# Design review: a minibinder against a bacterial nucleotidyl transferase domain

A phenylalanine on one of the target's helices marks the hydrophobic side of this site, while a histidine-bearing loop and a cluster of aspartates form the polar side. The target is a bacterial polymerase nucleotidyl transferase domain-containing protein.

Target sequence: MIRRILATHLPDAEVIAYGSRVTGTAHQGSDLDLVARNRQNPLLPAGNLGAVREAFSESNLPILVDIQDWSRIPDSFREEIERTGVVVFP

Starting binder, 87 residues: MRLRIRAEYEGRRFTVEVFVERKSPDRMFVLFLLLDATPEAERARRHLREMAYRAEREGLAPAFRDPEEFVRYLFERAGVEGEIIRQ

Structure prediction before any mutation:
């Protein structure tokens, strides 16, 4: 399950959902869009997202899960996440 | 920068916001946000994401003078029609 993969590979990060699943425009097959944020210092890498993406692709998840690192996204997108995002893995 | 693009894919029109930024001479960051998450729009975004990953693996960032040129390239390669909306 998604939470197990996140707990295994990103134990020091919170994960925030954005996009259609938090704005109410999602359908059953919609992608899940995530951003991982290091709890101690958001400007440091959240963890090994390559390993997370590999784990997602090798699982039998019914939807696509995309994950980005807060430390690498532009400030304009960080503002969007702060306004509309929902923490799904504290 | 944030770009708003009026796009069309598989007969469905939709709006996508593209967050794009040159991180270094060799790296371009891009992220696609859908305002309307129809199945057609999501398939288009998956193609756009795939083209972005391919461009990174092939080291194409230096070939683009600016982020808008890179985004236009991604749309063309993904087979997604798109027009940047200017205010």
């Amino acid at each position: 399950m998604i939470r197990r993969i996140l707990a295994t590979h990103l134990p020091d990060a919170e994960v925030i959902a954005y996009g259609s699943r938090v704005t109410g425009t999602a359908h059953q097959g919609s992608d899940l869009d995530l951003v991982a944020r290091n709890r101690q210092n958001p400007l440091l890498p959240a963890g090994n997202l390559g390993a997370v993406r590999e784990a997602f692709s090798e699982s039998n998840l019914p939807i696509l899960v995309d994950i980005q690192d807060w430390s690498r996204i532009p400030d304009s997108f960080r503002e969007e996440i702060e306004r509309t995002g929902v923490v799904v893995f504290p | 920068m944030r770009l708003r693009i009026r796009a069309e894919y598989e007969g469905r029109r939709f709006t996508v916001e593209v967050f794009v930024e040159r991180k270094s001479p060799d790296r371009m960051f891009v992220l696609f946000l859908l305002l309307d998450a129809t199945p057609e729009a999501e398939r288009a975004r998956r193609h756009l994401r795939e083209m972005a990953y391919r461009a990174e693996r092939e080291g194409l960032a230096p070939a683009f003078r600016d982020p808008e040129e890179f985004v236009r390239y991604l749309f063309e390669r993904a087979g997604v029609e798109g027009e940047i909306i200017r205010q």

Every structure described here, and every gain, loss or tie, is a computational estimate rather than a measurement.

In the starting design, the binder's strands lay Phe19, Phe29, Leu31 and Leu33 across the patch around target Phe77. A binder loop passes target His27, and the first helix presents Arg45, Arg46 and Arg49 to target Asp31, Asp33 and Asp66. Each candidate is made from the best design so far, and all substitutions are in the binder.

## The first helix and third strand

The first candidate is Glu42→Asp. The glutamate sits in the first helix, where it hydrogen-bonds to target Ser30 and the backbone of target Asp31, close to that residue's negative charge. The model says the interface is about as strong as before, so the starting design stays. The shorter aspartate bonds to target His27 and Ser30, apparently an even trade of polar contacts.

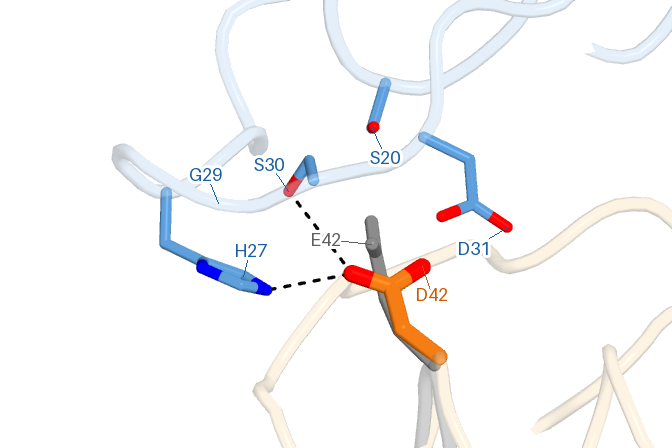
Glu42→Asp near target His27, Ser30 and Asp31, with the old side chain gray, the new one orange and target residues blue. Here and below, any dashes link polar atoms that lie close in one sampled model; some don't hold up in repeat predictions, and the text doesn't count them.

Next comes Glu17→Asp + Phe29→Trp + Leu31→Val + Glu42→Asp. On the third strand, Phe29 rests against target Ile73 and Pro74, and Leu31 against target Gln68 and Phe77. Glu17, on the second strand, has no lasting contact. The set yields a stronger predicted binder, and all four substitutions carry forward.

Trp29 hydrogen-bonds to target Gln68 and lies against Arg72, Val31 meets target Ile73 and Phe77, and Asp42 bonds to target His27. Asp17 stays out of contact. Nearby, binder Phe19 extends onto target Pro74 and Glu80, and binder Glu21 reaches the backbone of target Asp75. The sheet may be seated better, but no single substitution can take the credit.

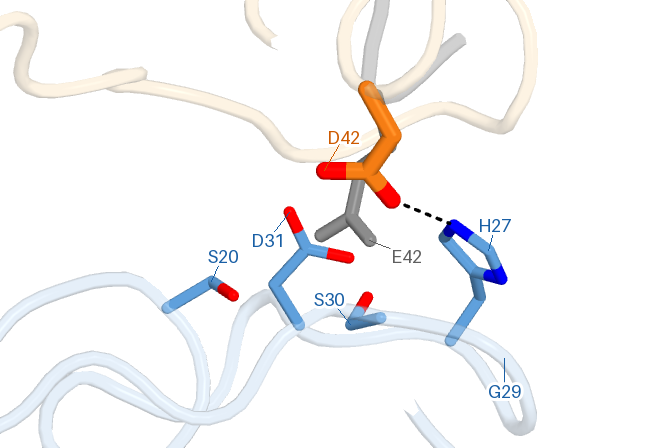
Glu42→Asp, one of this candidate's substitutions, beside target His27, Ser30 and Asp31.

Val31→Phe enlarges the side chain facing target Ile73 and Phe77. This binder is predicted to underperform the best design so far, and valine stays. The ring adds contacts with target Gln68 and Pro74, but binder Phe19 loses target Pro74 and binder Glu21 loses its bond to target Asp75. Bulk here probably displaces the neighbouring strand.

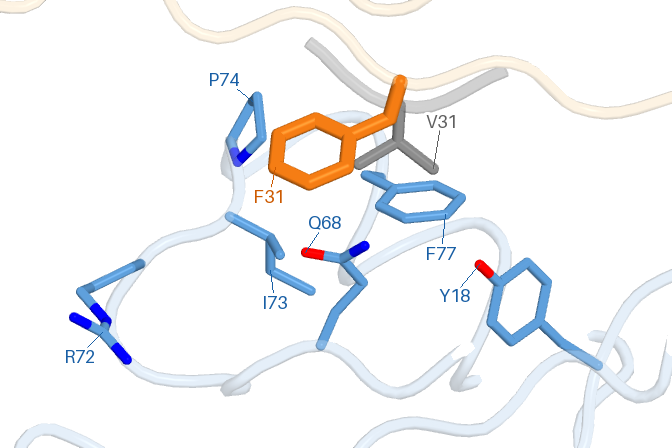
Val31→Phe among target Gln68, Ile73, Pro74 and Phe77.

## The loop and second strand

Ala37→Ser changes a loop residue whose backbone hydrogen-bonds to target His27. The computed consequence for complex formation is a gain, and Ser37 is kept. The serine bonds to target Ser30, while binder Lys23 and Trp29 lose their bonds to target Ile73 and Gln68, respectively. A small hydroxyl group seems to suit this polar target loop well enough to outweigh those losses.

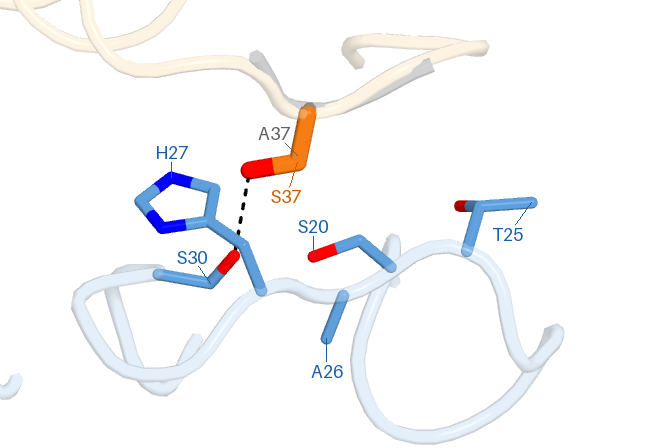
Ala37→Ser beside target Thr25, His27 and Ser30.

Phe19→Ile replaces the second-strand ring that spans target Pro74, Ser76, Phe77 and Glu80. The computed outcome is strongly negative for binding, so phenylalanine remains. Isoleucine reaches only target Phe77, and binder Met1 and Glu21 lose hydrogen bonds to target Ser76 and Asp75. A short, branched side chain apparently cannot cover the surface that a flat ring does, however hydrophobic it is.

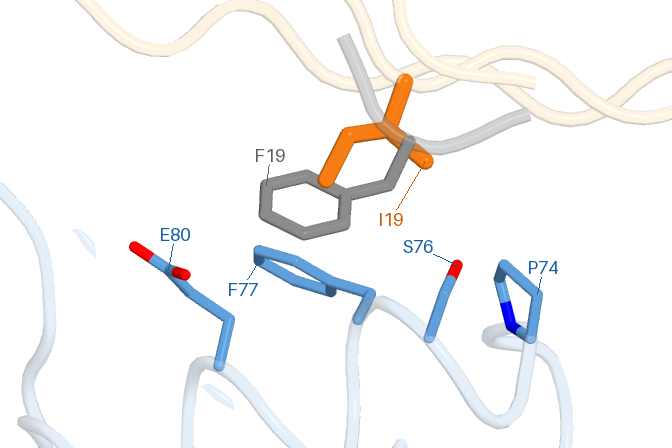
Phe19→Ile facing target Pro74, Ser76, Phe77 and Glu80.

## Across the hydrophobic and acidic patches

Phe19→His + Thr38→Asp + Arg45→Met + Arg49→His alters both sides of the interface. Besides the ring at 19, it replaces a loop threonine that grazes target His27 and arginines that form salt bridges with target Asp31 and Asp33, Arg49 also reaching target Asp66. The model says the interface weakens sharply, and the set is dropped. No reliable bound arrangement emerges, so the new contacts are unknown. Losing hydrophobic cover and charge pairing together is a plausible cause.

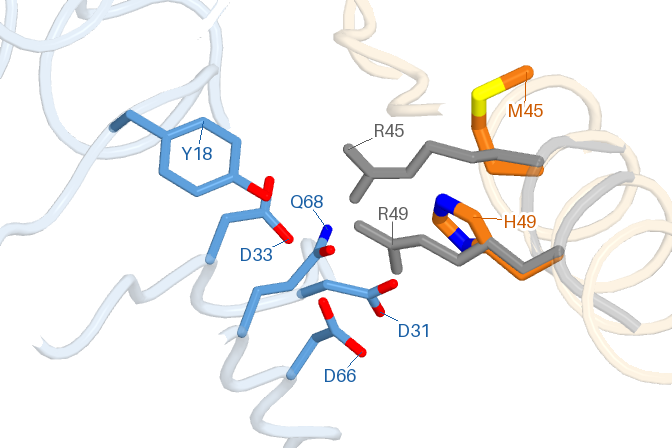
Arg49→His and Arg45→Met, laid onto the earlier design's pose, near target Asp31, Asp33 and Asp66.

Phe19→Tyr + Glu21→Ile + Lys23→Gln + Leu35→Phe falls mostly on the second strand. Next to Phe19, Glu21 lies against target Pro74 and Asp75 and bonds to the backbone of target Asp75 and Ser76. Lys23 brushes target Asp75, and the backbone of Leu35, in the loop, bonds to target Thr25. The result is a far weaker predicted binder, which is not kept. The model cannot place it with confidence. Isoleucine cannot make glutamate's side-chain hydrogen bonds, and tyrosine's hydroxyl may fit poorly, but neither effect is isolated.

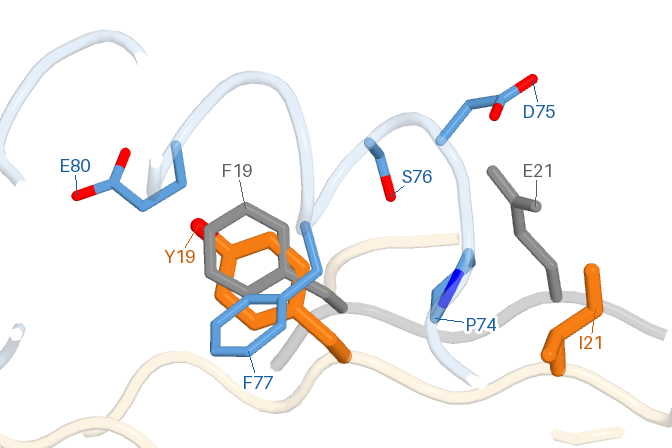
Phe19→Tyr and Glu21→Ile with target Pro74, Asp75, Ser76, Phe77 and Glu80.

Asp42→Asn removes the charge from a residue that bonds to target His27 and sits near the like-charged target Asp31. This binder is expected to fall short of the best design so far, so Asp42 stays. Asparagine keeps the bond to target His27 and adds one to the backbone of target Asp31, and further hydrogen bonds appear elsewhere. These contacts do not explain the loss. The negative charge itself may be useful, perhaps by steadying the binder's own Arg45 and Arg46 a helical turn away.

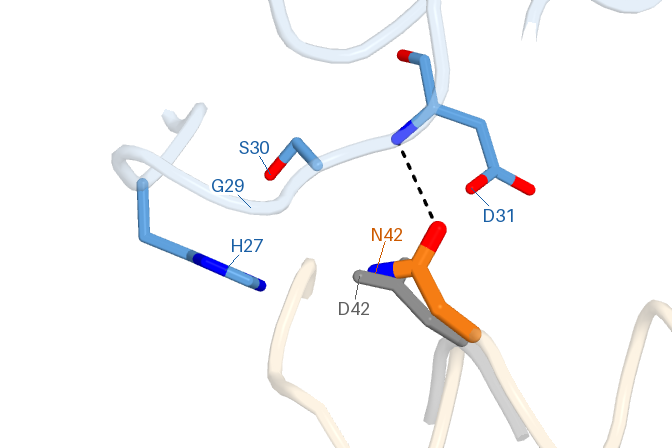
Asp42→Asn beside target His27, Gly29, Ser30 and Asp31.

Glu21→Phe + Val31→Asp + Ser37→Gln + Arg49→Asp spans the site. Glu21 holds the target backbone at Asp75 and Ser76, Val31 touches target Ile73 and Phe77, Ser37 bonds to target Ser30, and Arg49 pairs with the target's aspartates. The predicted effect on complex formation is a large loss, and nothing carries forward. There is no dependable structure to inspect. One new carboxylate would face a hydrophobic patch and the other an acidic one, and either could be costly.

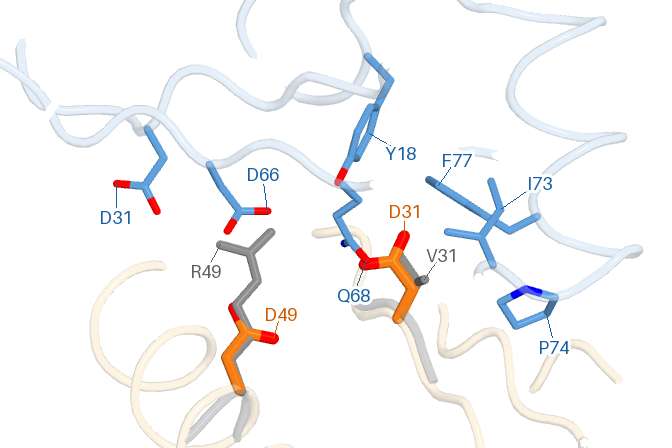
Arg49→Asp and Val31→Asp, laid onto the earlier design's pose, with target Asp31, Asp66, Ile73 and Phe77.

## The amino terminus and first helix

Met1→Tyr changes the binder's first residue, whose backbone bonds to target Ser76. The computed outcome is essentially flat for binding, and Met1 remains. Tyrosine only skims target Ser76, which suggests that this side chain at the rim contributes little.

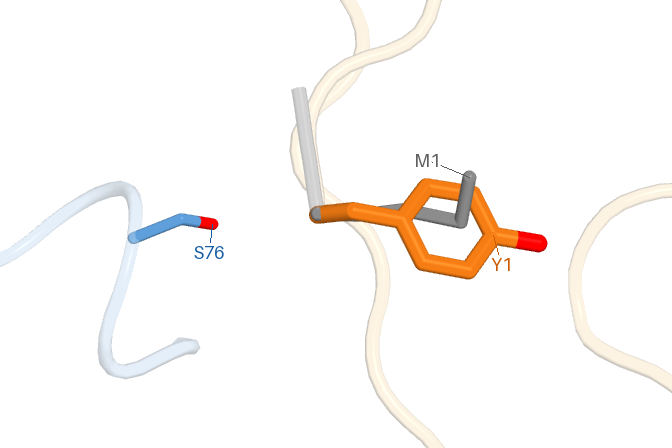
Met1→Tyr next to target Ser76.

Pro39→Leu + Arg46→Lys + Arg49→Thr + Glu56→Gln runs along the first helix. Pro39 rests on target His27, Arg46 pairs with target Asp31 and touches Leu64, Arg49 bridges the target's aspartates, and Glu56 pairs with target Arg72. According to the model the interface becomes much weaker, and the set is discarded. Leu39 hardly reaches target His27, and the other new residues hold no lasting contact, even lysine with its positive charge. The helix probably loses too many attachments at once.

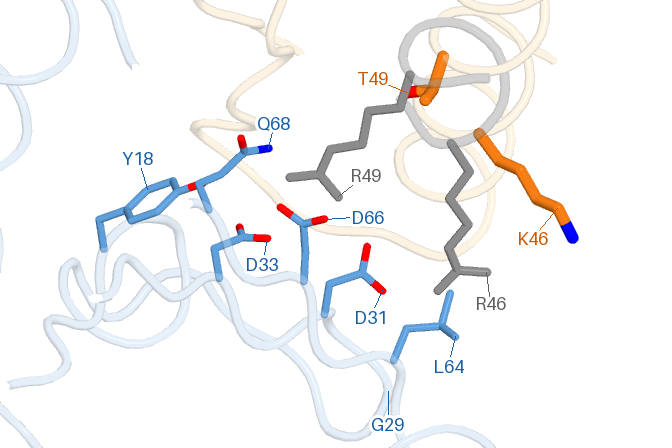
Arg49→Thr and Arg46→Lys opposite target Asp31, Asp33, Leu64 and Asp66.

Arg2→Ala + Val30→Thr + Arg46→Gln + Arg49→Gln replaces the same salt-bridging helix arginines, along with strand residues that lightly touch target Ser76 and Pro74, respectively. It leaves a much weaker binder in the prediction and is not adopted. No trustworthy pose results. Removing positive charge opposite the target's aspartates is a likely contributor, though the strand substitutions could also matter.

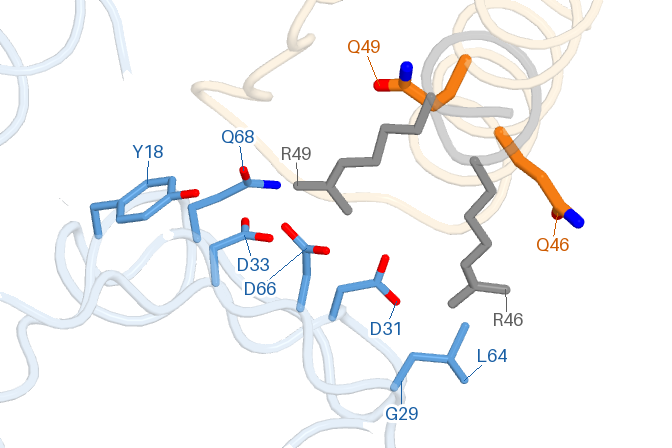
Arg49→Gln and Arg46→Gln with target Asp31, Asp33, Leu64 and Asp66.

Asp42→Lys reverses the charge beside target His27 and Asp31. This binder is predicted to trail the best design so far by a wide margin, and aspartate is retained. The model finds no convincing placement, although lysine might have been expected to pair with target Asp31. With glutamate and aspartate about equal, asparagine worse and lysine far worse, the position appears to prefer an acid.

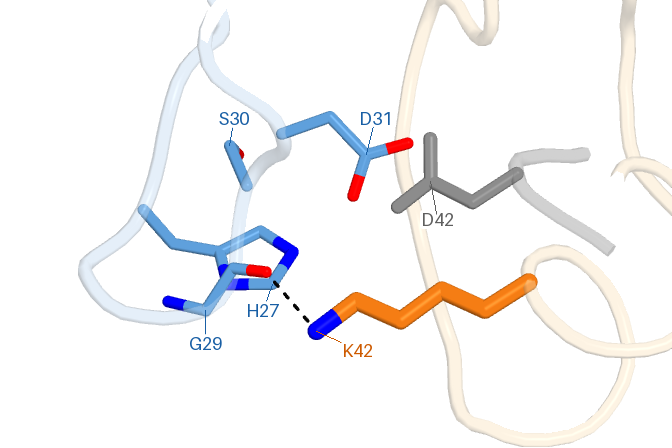
Asp42→Lys with target His27, Gly29, Ser30 and Asp31.

Arg49→Gln now comes alone, replacing the arginine that pairs with target Asp31, Asp33 and Asp66. It makes no appreciable difference to modelled complex formation, so Arg49 stays. Glutamine hydrogen-bonds to target Gln68, and binder Arg2 gains a salt bridge with target Glu80, which may compensate. This substitution alone therefore cannot explain the large loss in the earlier set that contains it.

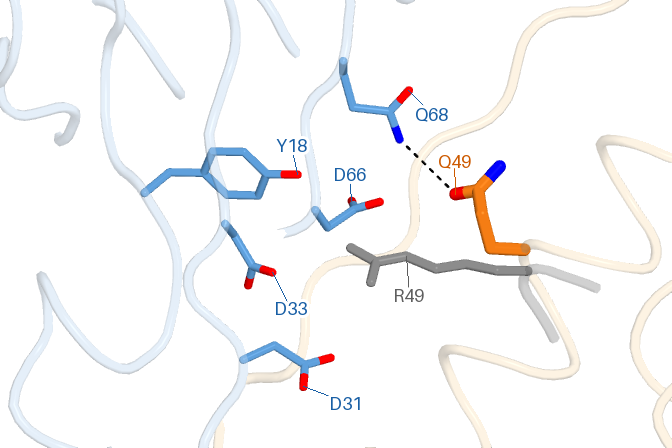
Arg49→Gln near target Asp31, Asp33, Asp66 and Gln68.

## The sheet face and adjoining loop

Trp29→Arg + Ser37→Ala + Asp42→Glu + Arg45→Thr involves strand, loop and helix. Trp29 covers target Ser71 through Pro74, Ser37 and Asp42 bond to target Ser30 and His27, respectively, and Arg45 pairs with target Asp31 and Asp33. Computed binding comes out about level, and the best design so far is unchanged.

Arg29 lies along target Arg72 and Pro74 and bonds to the former's backbone despite their like charges. Ala37 regains its backbone bond to target His27, Glu42 engages target His27, Ser30 and Asp31, and Thr45 makes no stable contact. Arg45 seems dispensable in this setting, though the tie could conceal offsetting gains and losses.

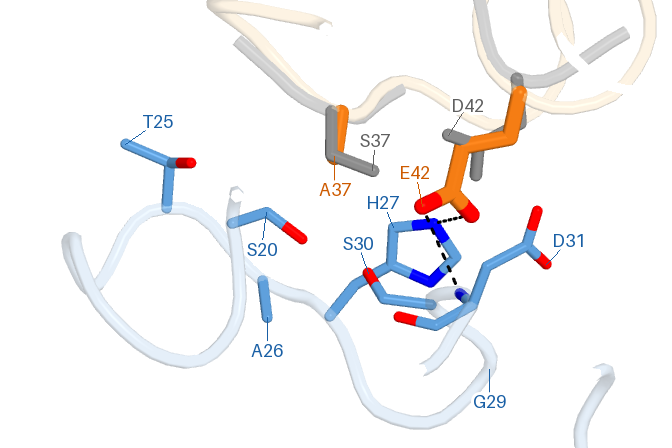
Asp42→Glu and Ser37→Ala beside target Thr25, His27, Ser30 and Asp31.

Phe19→Met puts a flexible hydrophobic chain in place of the ring over target Pro74, Ser76, Phe77 and Glu80. The model says this weakens the interface, and Phe19 stays. Methionine keeps those contacts except the one with target Glu80. Its wider reach may explain why it costs less than isoleucine, while still falling short of phenylalanine.

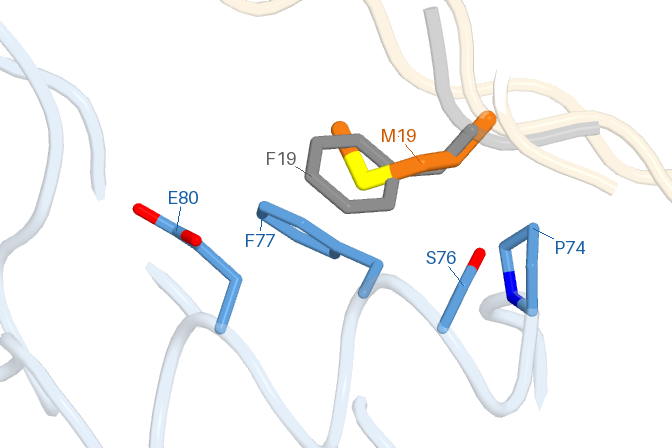
Phe19→Met facing target Pro74, Ser76, Phe77 and Glu80.

Asp36→His changes a loop residue in glancing contact with target Thr25. It gives a stronger predicted binder and is kept. Histidine settles against target Thr25, and binder Ser37 gains a backbone-to-backbone hydrogen bond with the same residue. The ring probably helps draw the two loops together, and shedding a negative charge near an acidic surface may also help.

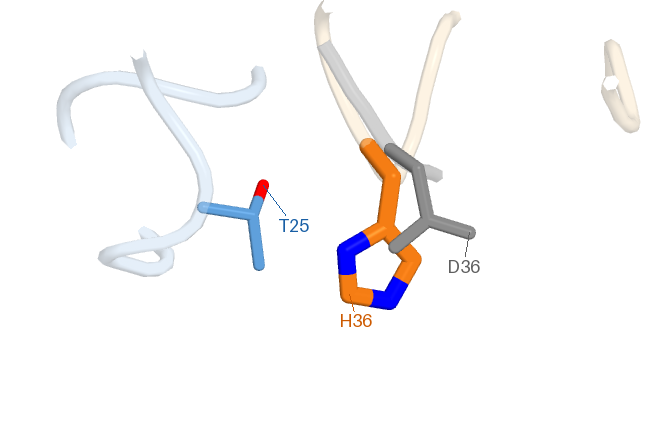
Asp36→His next to target Thr25.

## The whole interface

The best design overall carries Glu17→Asp + Phe29→Trp + Leu31→Val + Asp36→His + Ala37→Ser + Glu42→Asp. It is predicted to bind far better than the starting design, and its interface is modelled with confidence.

Final binder sequence: MRLRIRAEYEGRRFTVDVFVERKSPDRMWVVFLLLHSTPEADRARRHLREMAYRAEREGLAPAFRDPEEFVRYLFERAGVEGEIIRQ

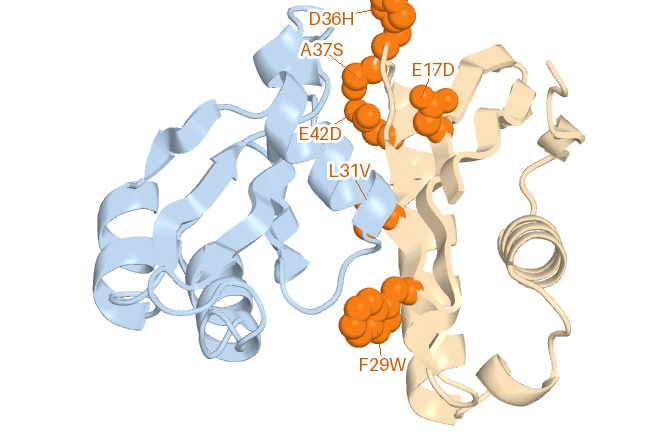
The final complex, with the target pale blue, the binder pale orange and the side chains that differ from the start as orange spheres.

## What this target wants from a binder

Over the patch around target Phe77, the predictions favor phenylalanine at binder position 19 and a modest aliphatic side chain such as valine at 31. Binder Trp29 and Glu21 extend that surface along target Ser71 to Ser76, though neither is tested alone. Against the target loop from Thr25 to Ser30, the predictions favor a histidine that packs at 36 and a serine that hydrogen-bonds at 37, each supported by a single substitution.

On the binder's helix, they favor an acid at 42 despite the nearby target Asp31, and some arginine opposite the target's aspartates. Binder Arg49 can become glutamine, and Arg45 is lost without net cost in one combination, but every candidate that replaces two of the helix arginines fares far worse, always alongside other substitutions.

The predictions argue against isoleucine or methionine at 19, a bulky ring at 31, and an amide or positive charge at 42. They also caution against judging a substitution by its own contacts, since Phe31 and Asn42 each touch more of the target and still lower predicted binding.